Scientist: Which surface of the target, an NADH-quinone oxidoreductase from Bacteroidota, does our minibinder cover? Here are the sequences.

Target: MTNDVLKIKLAELLPAATFEEGTEWITIQLSPQDFSTSMQLLYRDDLLSMNYLFCLTCVDWKTHLTMVYHLTSTTHRCPLVIKVKLENTKPEIETVSHFWKTAIFHEREVYEMFGVNFLNHPDLRLLILPDGWEGKNPMRKDFEDPVNMIKL

Starting binder: SEFEEIRAWLEQAIREVAEAQGTSPEAVIRYYLRLERKVYPKADDPEKEEVALDIDVLEELLEELQ

In silico complex, binder last:
């Protein structure tokens, strides 16, 4: 599958999606409201067949958070990037762990580091951080000393 | 191979994340490697096999940057 074919199919399947210009991989923005339905369609559609989630991350821009999902198909091998902007205050988004099971752990990491609430997650709790760190979110830019806390 | 293709995808995704976060690809690799190593003993099959593959890919990417 080529980027041109992927883009045509995405425009048909996800009419509310916004395409980013100038990206190597097809990149779309979805609203939080359209996200759950769109991700289900991407997983279940026989042509798109996005069955491999190879990166799940969160970026703090100070004014908002961006969730970033990297998908592909083990059959057609064409990557797709999904971005969702979340508000800083009470950020929430639907879990994708029902389709991509490894998301269980990656969503727990984003939850503890950024405070994103993954709705309908089967076991949303701290993964790496010590007990009592709930809500501290040390990768947020409003954390007291986030650079020193997160240095690898 | 499947490994080489996954490696190319992860490398490109890591570079995009590093640029977005204002950090280096090496720092992103080290962070995810630390995360995946903590996840591995908690994961059950088949997810555990995916985690093991991610660790192998991240280790190779890190070696190439050094």
């Amino acid at each position: 599958m080529t980027n041109d074919v992927l883009k045509i199919k995405l425009a048909e399947l996800l009419p509310a999606a916004t395409f980013e210009e100038g990206t190597e991989w097809i990149t779309i923005q979805l609203s939080p409201q359209d996200f759950s339905t769109s991700m289900q369609l991407l997983y279940r559609d026989d042509l798109l067949s996005m069955n491999y989630l190879f990166c799940l991350t969160c970026v703090d821009w100070k004014t908002h958070l961006t969730m970033v999902y990297h998908l592909t198909s083990t059959t057609h091998r064409c990557p797709l990037v999904i971005k969702v902007k979340l508000e800083n205050t009470k950020p929430e988004i639907e879990t994708v762990s029902h389709f991509w099971k490894t998301a269980i752990f990656h969503e727990r990491e984003v939850y503890e580091m950024f405070g994103v609430n993954f709705l309908n997650h089967p076991d949303l709790r701290l993964l790496i951080l010590p007990d009592g760190w709930e809500g501290k979110n040390p990768m947020r830019k409003d954390f007291e000393d986030p650079v020193n806390m997160i240095k690898l | 191979s499947e490994f080489e293709e996954i490696r190319a995808w992860l490398e490109q995704a890591i570079r995009e994340v590093a640029e977005a976060q204002g950090t280096s690809p090496e720092a992103v690799i080290r962070y995810y490697l630390r995360l995946e190593r903590k996840v591995y003993p908690k994961a059950d099959d088949p997810e555990k096999e995916e985690v093991a593959l991610d660790i192998d890919v991240l280790e190779e990417l890190l070696e190439e940057l050094q």

Colleague: Binder helix 1 lies across target strands carrying Y52, F54, C55 and H70. Helices 2 and 3 meet a helical patch around the target's T102, F105, H106 and E109, with loops alongside. All structures and binding outcomes here are computed, not measured.

Scientist: With the starting design as the reference, what does Y31W do in binder helix 2?

Colleague: Predicted binding is reduced. Tryptophan keeps tyrosine's hydrogen bond to the target's E109 and its packing against M139, but loses L152. Binder Y32 also switches its hydrogen bond from target T57 to the L56 backbone, so the larger ring may disturb its neighbor.

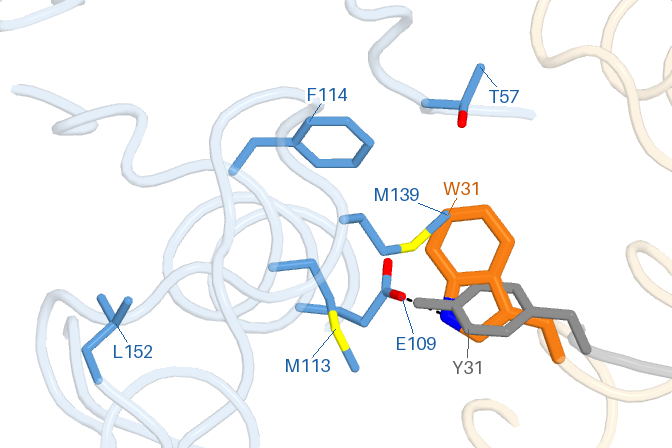
Binder Y31W near target E109, M139 and L152, with the old side chain gray, the new one orange and target residues blue. These views use one predicted model apiece and draw its polar contacts as dashes; the discussion ignores those that don't recur across predictions.

Scientist: What about Q12R, E16K, L35A and K38E together?

Colleague: That mutant falls far behind in the prediction, with no reliable placement on the target. The original residues touched the target's W25, H70, E109 and I128. Two charges reverse and a leucine shrinks, but the blame cannot be divided.

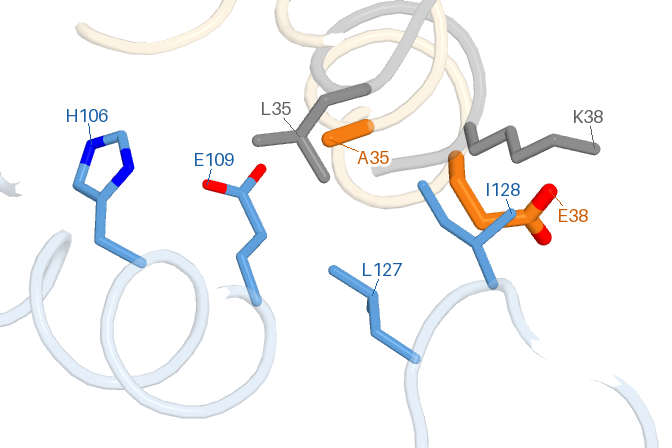
Binder L35A and K38E beside target H106, E109, L127 and I128.

Scientist: And W9F, in helix 1?

Colleague: It is expected to be a weaker binder, and its binding geometry is uncertain. Tryptophan nestles among the target's W25, Y52, F54, T72, R77 and P79. A single ring probably cannot span that pocket.

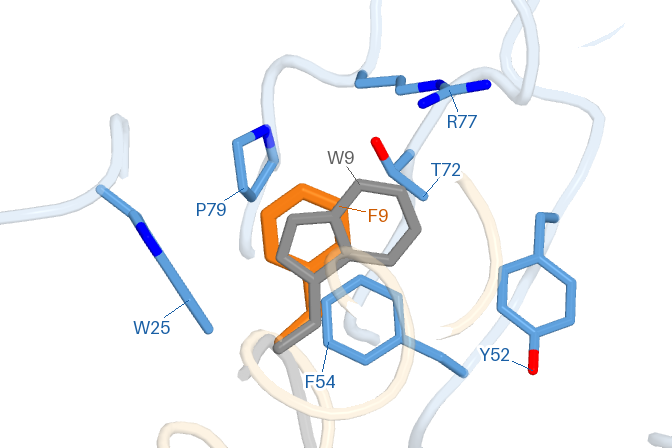
Binder W9F among target W25, Y52, F54 and R77.

Scientist: How does A13T fare, a turn along?

Colleague: It is computed to be strongly unfavorable, and no dependable complex emerges. Alanine sits against the target's C55 and H70, where a branched side chain may not fit.

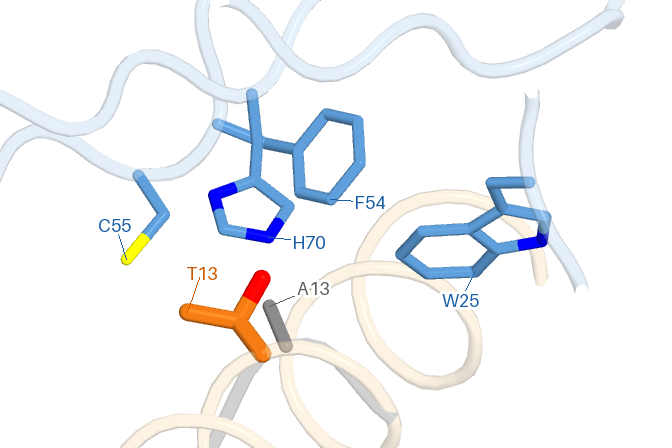
Binder A13T, overlaid on the reference pose, near target C55 and H70.

Scientist: Suppose we combine I6V, Q21Y, Y32W and K38M.

Colleague: Predicted binding is greatly reduced. In the reference, I6 rests on the target's Y52, Q21 grazes T57 and C58, Y32 hydrogen-bonds to T57, and K38 meets I128. The mutant cannot be placed with confidence, so the cause stays unresolved.

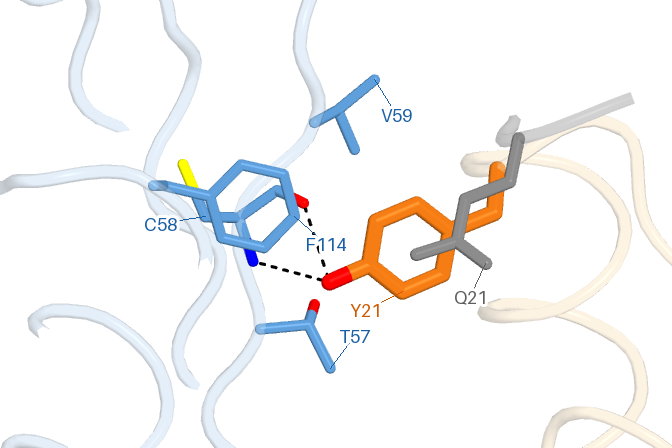
Binder Q21Y near target T57, C58 and V59.

Scientist: What happens with Y32R?

Colleague: Predicted binding is greatly improved, and this becomes the reference. The hydrogen bond to the target's T57 gives way to one with the F54 backbone. Arginine's long, flexible side chain ends in hydrogen-bond donors, plausibly well suited to reaching a backbone carbonyl.

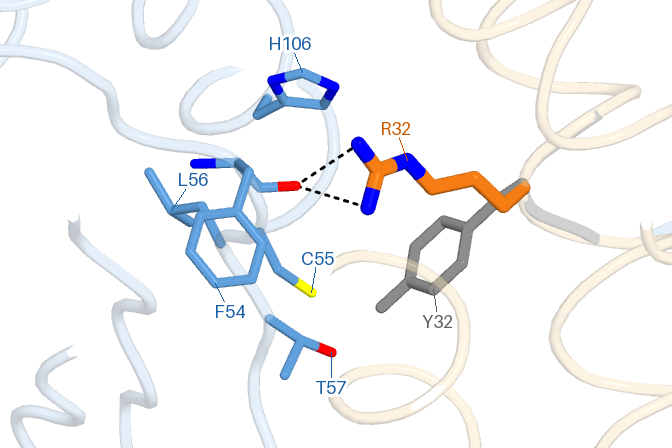
Binder Y32R beside target F54, T57 and H106.

Scientist: With R32 in place, what does A13M do?

Colleague: It comes out far behind in the prediction. Methionine keeps the target's C55 and H70 but loses F54, which alanine touches in this reference. Binder V17 also leaves target T57, suggesting that the bulk props the helix away.

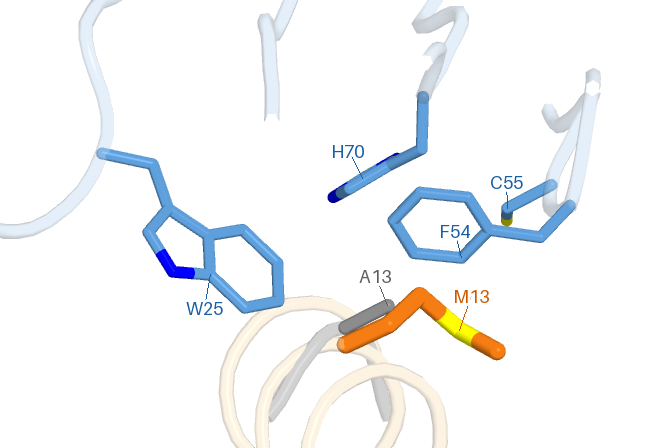
Binder A13M near target F54, C55 and H70.

Scientist: And A13G with V39A, K42L and E47K?

Colleague: That combination is computed to be highly unfavorable. Glycine only brushes the target's strands. A39 and L42 still meet target F105, but position 42 loses L127, and K47 scarcely reaches K101 and T102. Binder Q21 gains hydrogen bonds while Y31 loses one. The packing looks thinner, though no substitution is isolated.

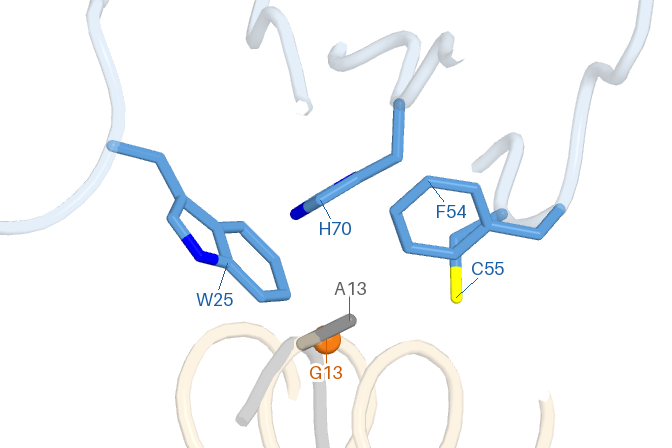
Binder A13G near target W25, F54, C55 and H70.

Scientist: What about K42N alone?

Colleague: A weaker binder is expected. Lysine lies against the target's F105 and L127, whereas asparagine makes no lasting contact, probably because it lacks that long hydrocarbon stem. Binder L35 and K38 pick up contacts, but E36 loses its hydrogen bond to target H106.

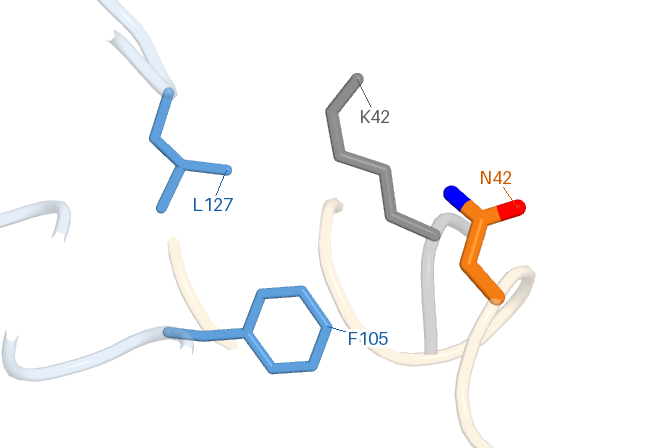
Binder K42N beside target F105 and L127.

Scientist: How about V39I, a turn earlier?

Colleague: It comes out ahead in the prediction and is the new reference. Valine touches the target's F105, and isoleucine reaches H106 too. The extra carbon seems to fill space beside those rings.

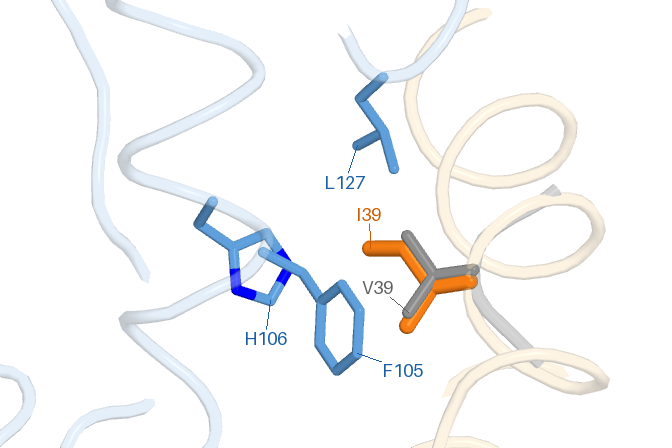
Binder V39I near target F105 and H106.

Scientist: From there, what do Y31F, I39K, K42R and E50D do?

Colleague: Together they reduce predicted binding. F31 has no hydroxyl to bond with the target's E109, and D50 loses T102. K39 adds hydrogen bonds to target T102 and H106, but R42 leaves L127 and approaches the positive R108 and R125. Repulsion may contribute, though the effects are entangled.

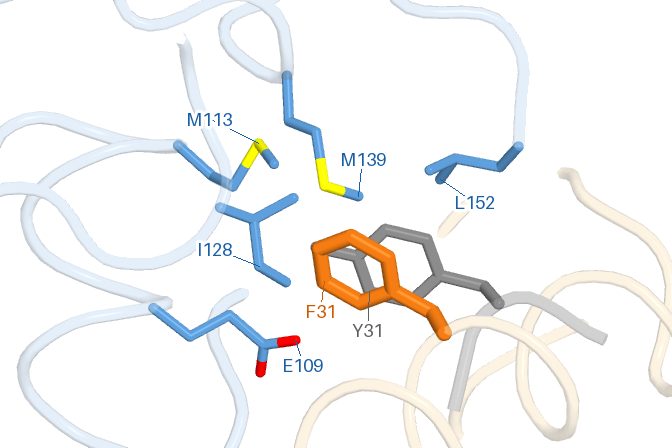
Binder Y31F near target E109, M113 and I128.

Scientist: What does A13M do now that I39 is present?

Colleague: Again it is computed to be unfavorable. Methionine retains alanine's contacts and adds the target's W25, but binder V17 and A20 lose target T57 and W61. A local gain apparently costs packing farther along the helix.

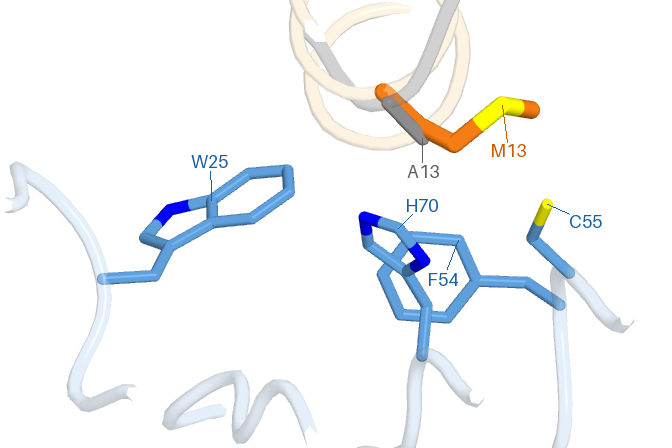
Binder A13M among target W25, F54, C55 and H70.

Scientist: And the combination of T23Q, K38I, A43I and D54M?

Colleague: Predicted binding is improved, so all four enter the reference. Where lysine only skimmed the target's I128, I38 packs against it and L127. I43 adds target T102 to alanine's contact with F105. Binder M54 just grazes target Y52 and F54, and position 23 stays clear of the interface. Some contacts elsewhere fade. Added hydrophobic packing is a plausible explanation, but credit belongs to the set.

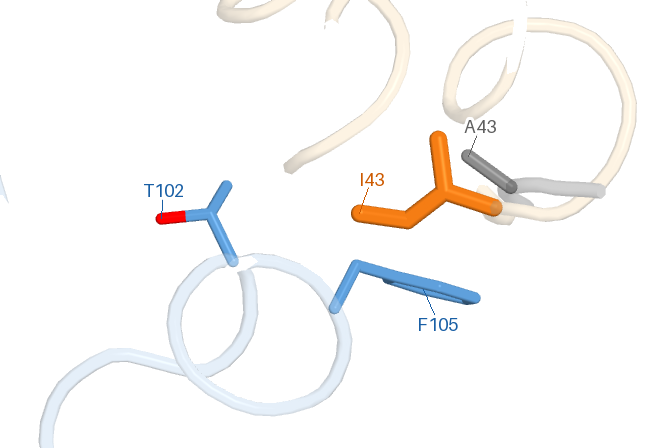
Binder A43I beside target T102 and F105.

Scientist: Back in helix 1, how does W9I do?

Colleague: It falls behind in the prediction. Isoleucine keeps the target's W25, F54 and P79 but misses Y52, T72 and R77, and binder E16 loses its hydrogen bond to target H70. As with phenylalanine, a smaller side chain seems to underfill the pocket.

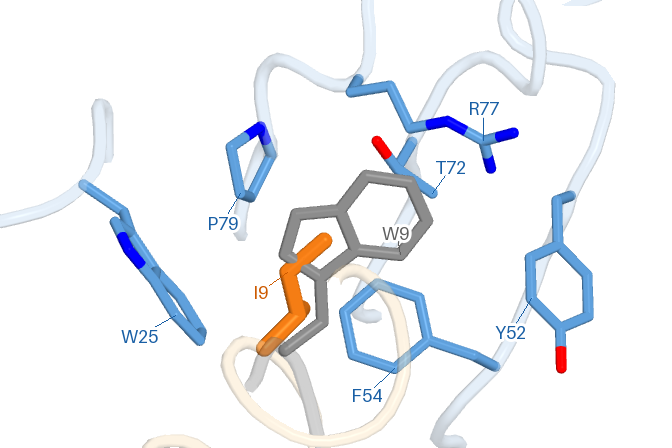
Binder W9I among target W25, Y52, F54 and P79.

Scientist: What about E5K, R32Q, I43L and E47Y?

Colleague: That mutant is expected to be a much weaker binder. K5 replaces a salt bridge to the target's R77 with a like-charge encounter. Q32 loses the bond to the target's F54 backbone, and L43 loses T102, while Y47 keeps K101 and T102. Any of those losses could matter.

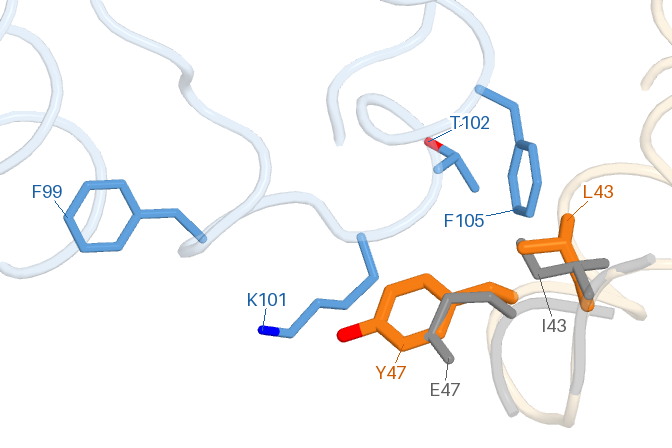
Binder E47Y and I43L near target K101, T102 and F105.

Scientist: How does Y31R compare with the reference?

Colleague: Predicted binding is essentially unchanged, so tyrosine stays. Arginine keeps only the target's M139, giving up L152 and the hydrogen bond to E109. The contacts do not explain this tolerance, but that bond appears dispensable.

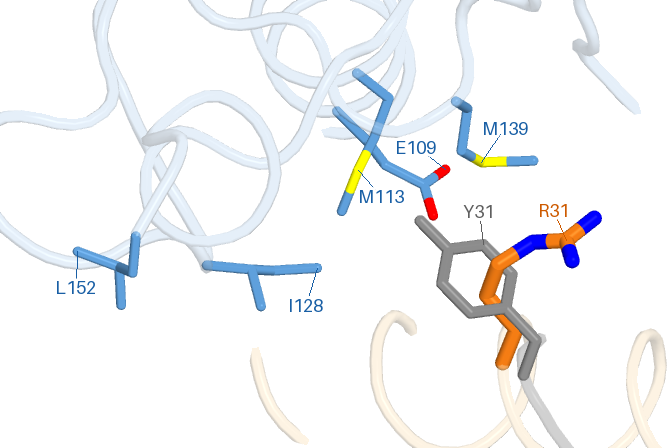
Binder Y31R near target E109, M139 and L152.

Scientist: And I6M?

Colleague: It comes out about level in the prediction and is not kept. Methionine adds the target's F54 to Y52, while binder W9 loses target Y52 and A13 loses target F54. The changes may cancel.

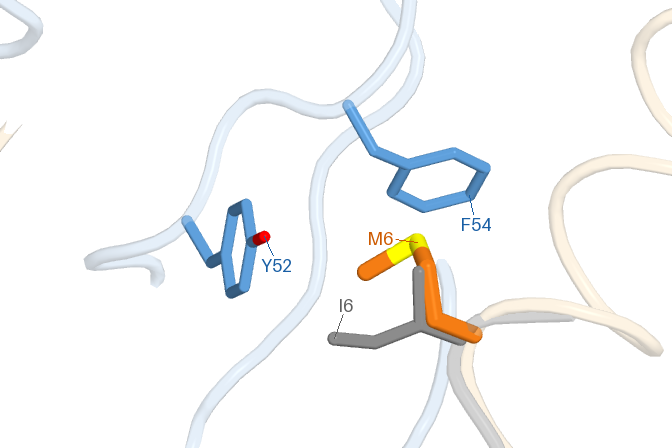
Binder I6M beside target Y52 and F54.

Scientist: Which design is best overall?

Colleague: The one carrying T23Q, Y32R, K38I, V39I, A43I and D54M. Its predicted binding is far better than the start's, with a confidently modelled interface.

Final binder: SEFEEIRAWLEQAIREVAEAQGQSPEAVIRYRLRLERIIYPKIDDPEKEEVALMIDVLEELLEELQ

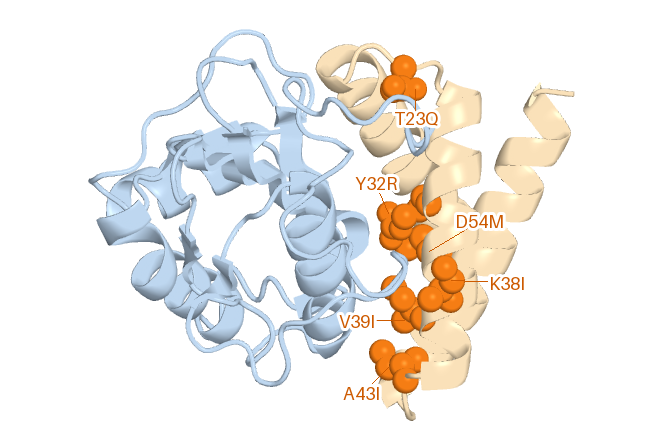
The final complex, with the target pale blue, the binder pale orange and side chains that differ from the start as orange spheres.

Scientist: So what does this target want from a binder?

Colleague: On helix 1, the predictions favor a broad tryptophan at 9, filling the pocket around the target's W25, Y52 and F54, and a small alanine at 13 against C55 and H70. On helix 2, they favor arginine at 32 for the target's F54 backbone, isoleucine at 39 against F105 and H106, and a long lysine at 42 across F105 and L127. Isoleucines at 38 and 43, and the salt bridge from E5 to target R77, have support only from combined substitutions. Position 6 tolerates methionine, and 31 tolerates arginine.

The predictions argue against shrinking 9, enlarging 13, shortening 42 to asparagine or putting tryptophan at 31, and more tentatively against crowding the target's arginines with positive charge.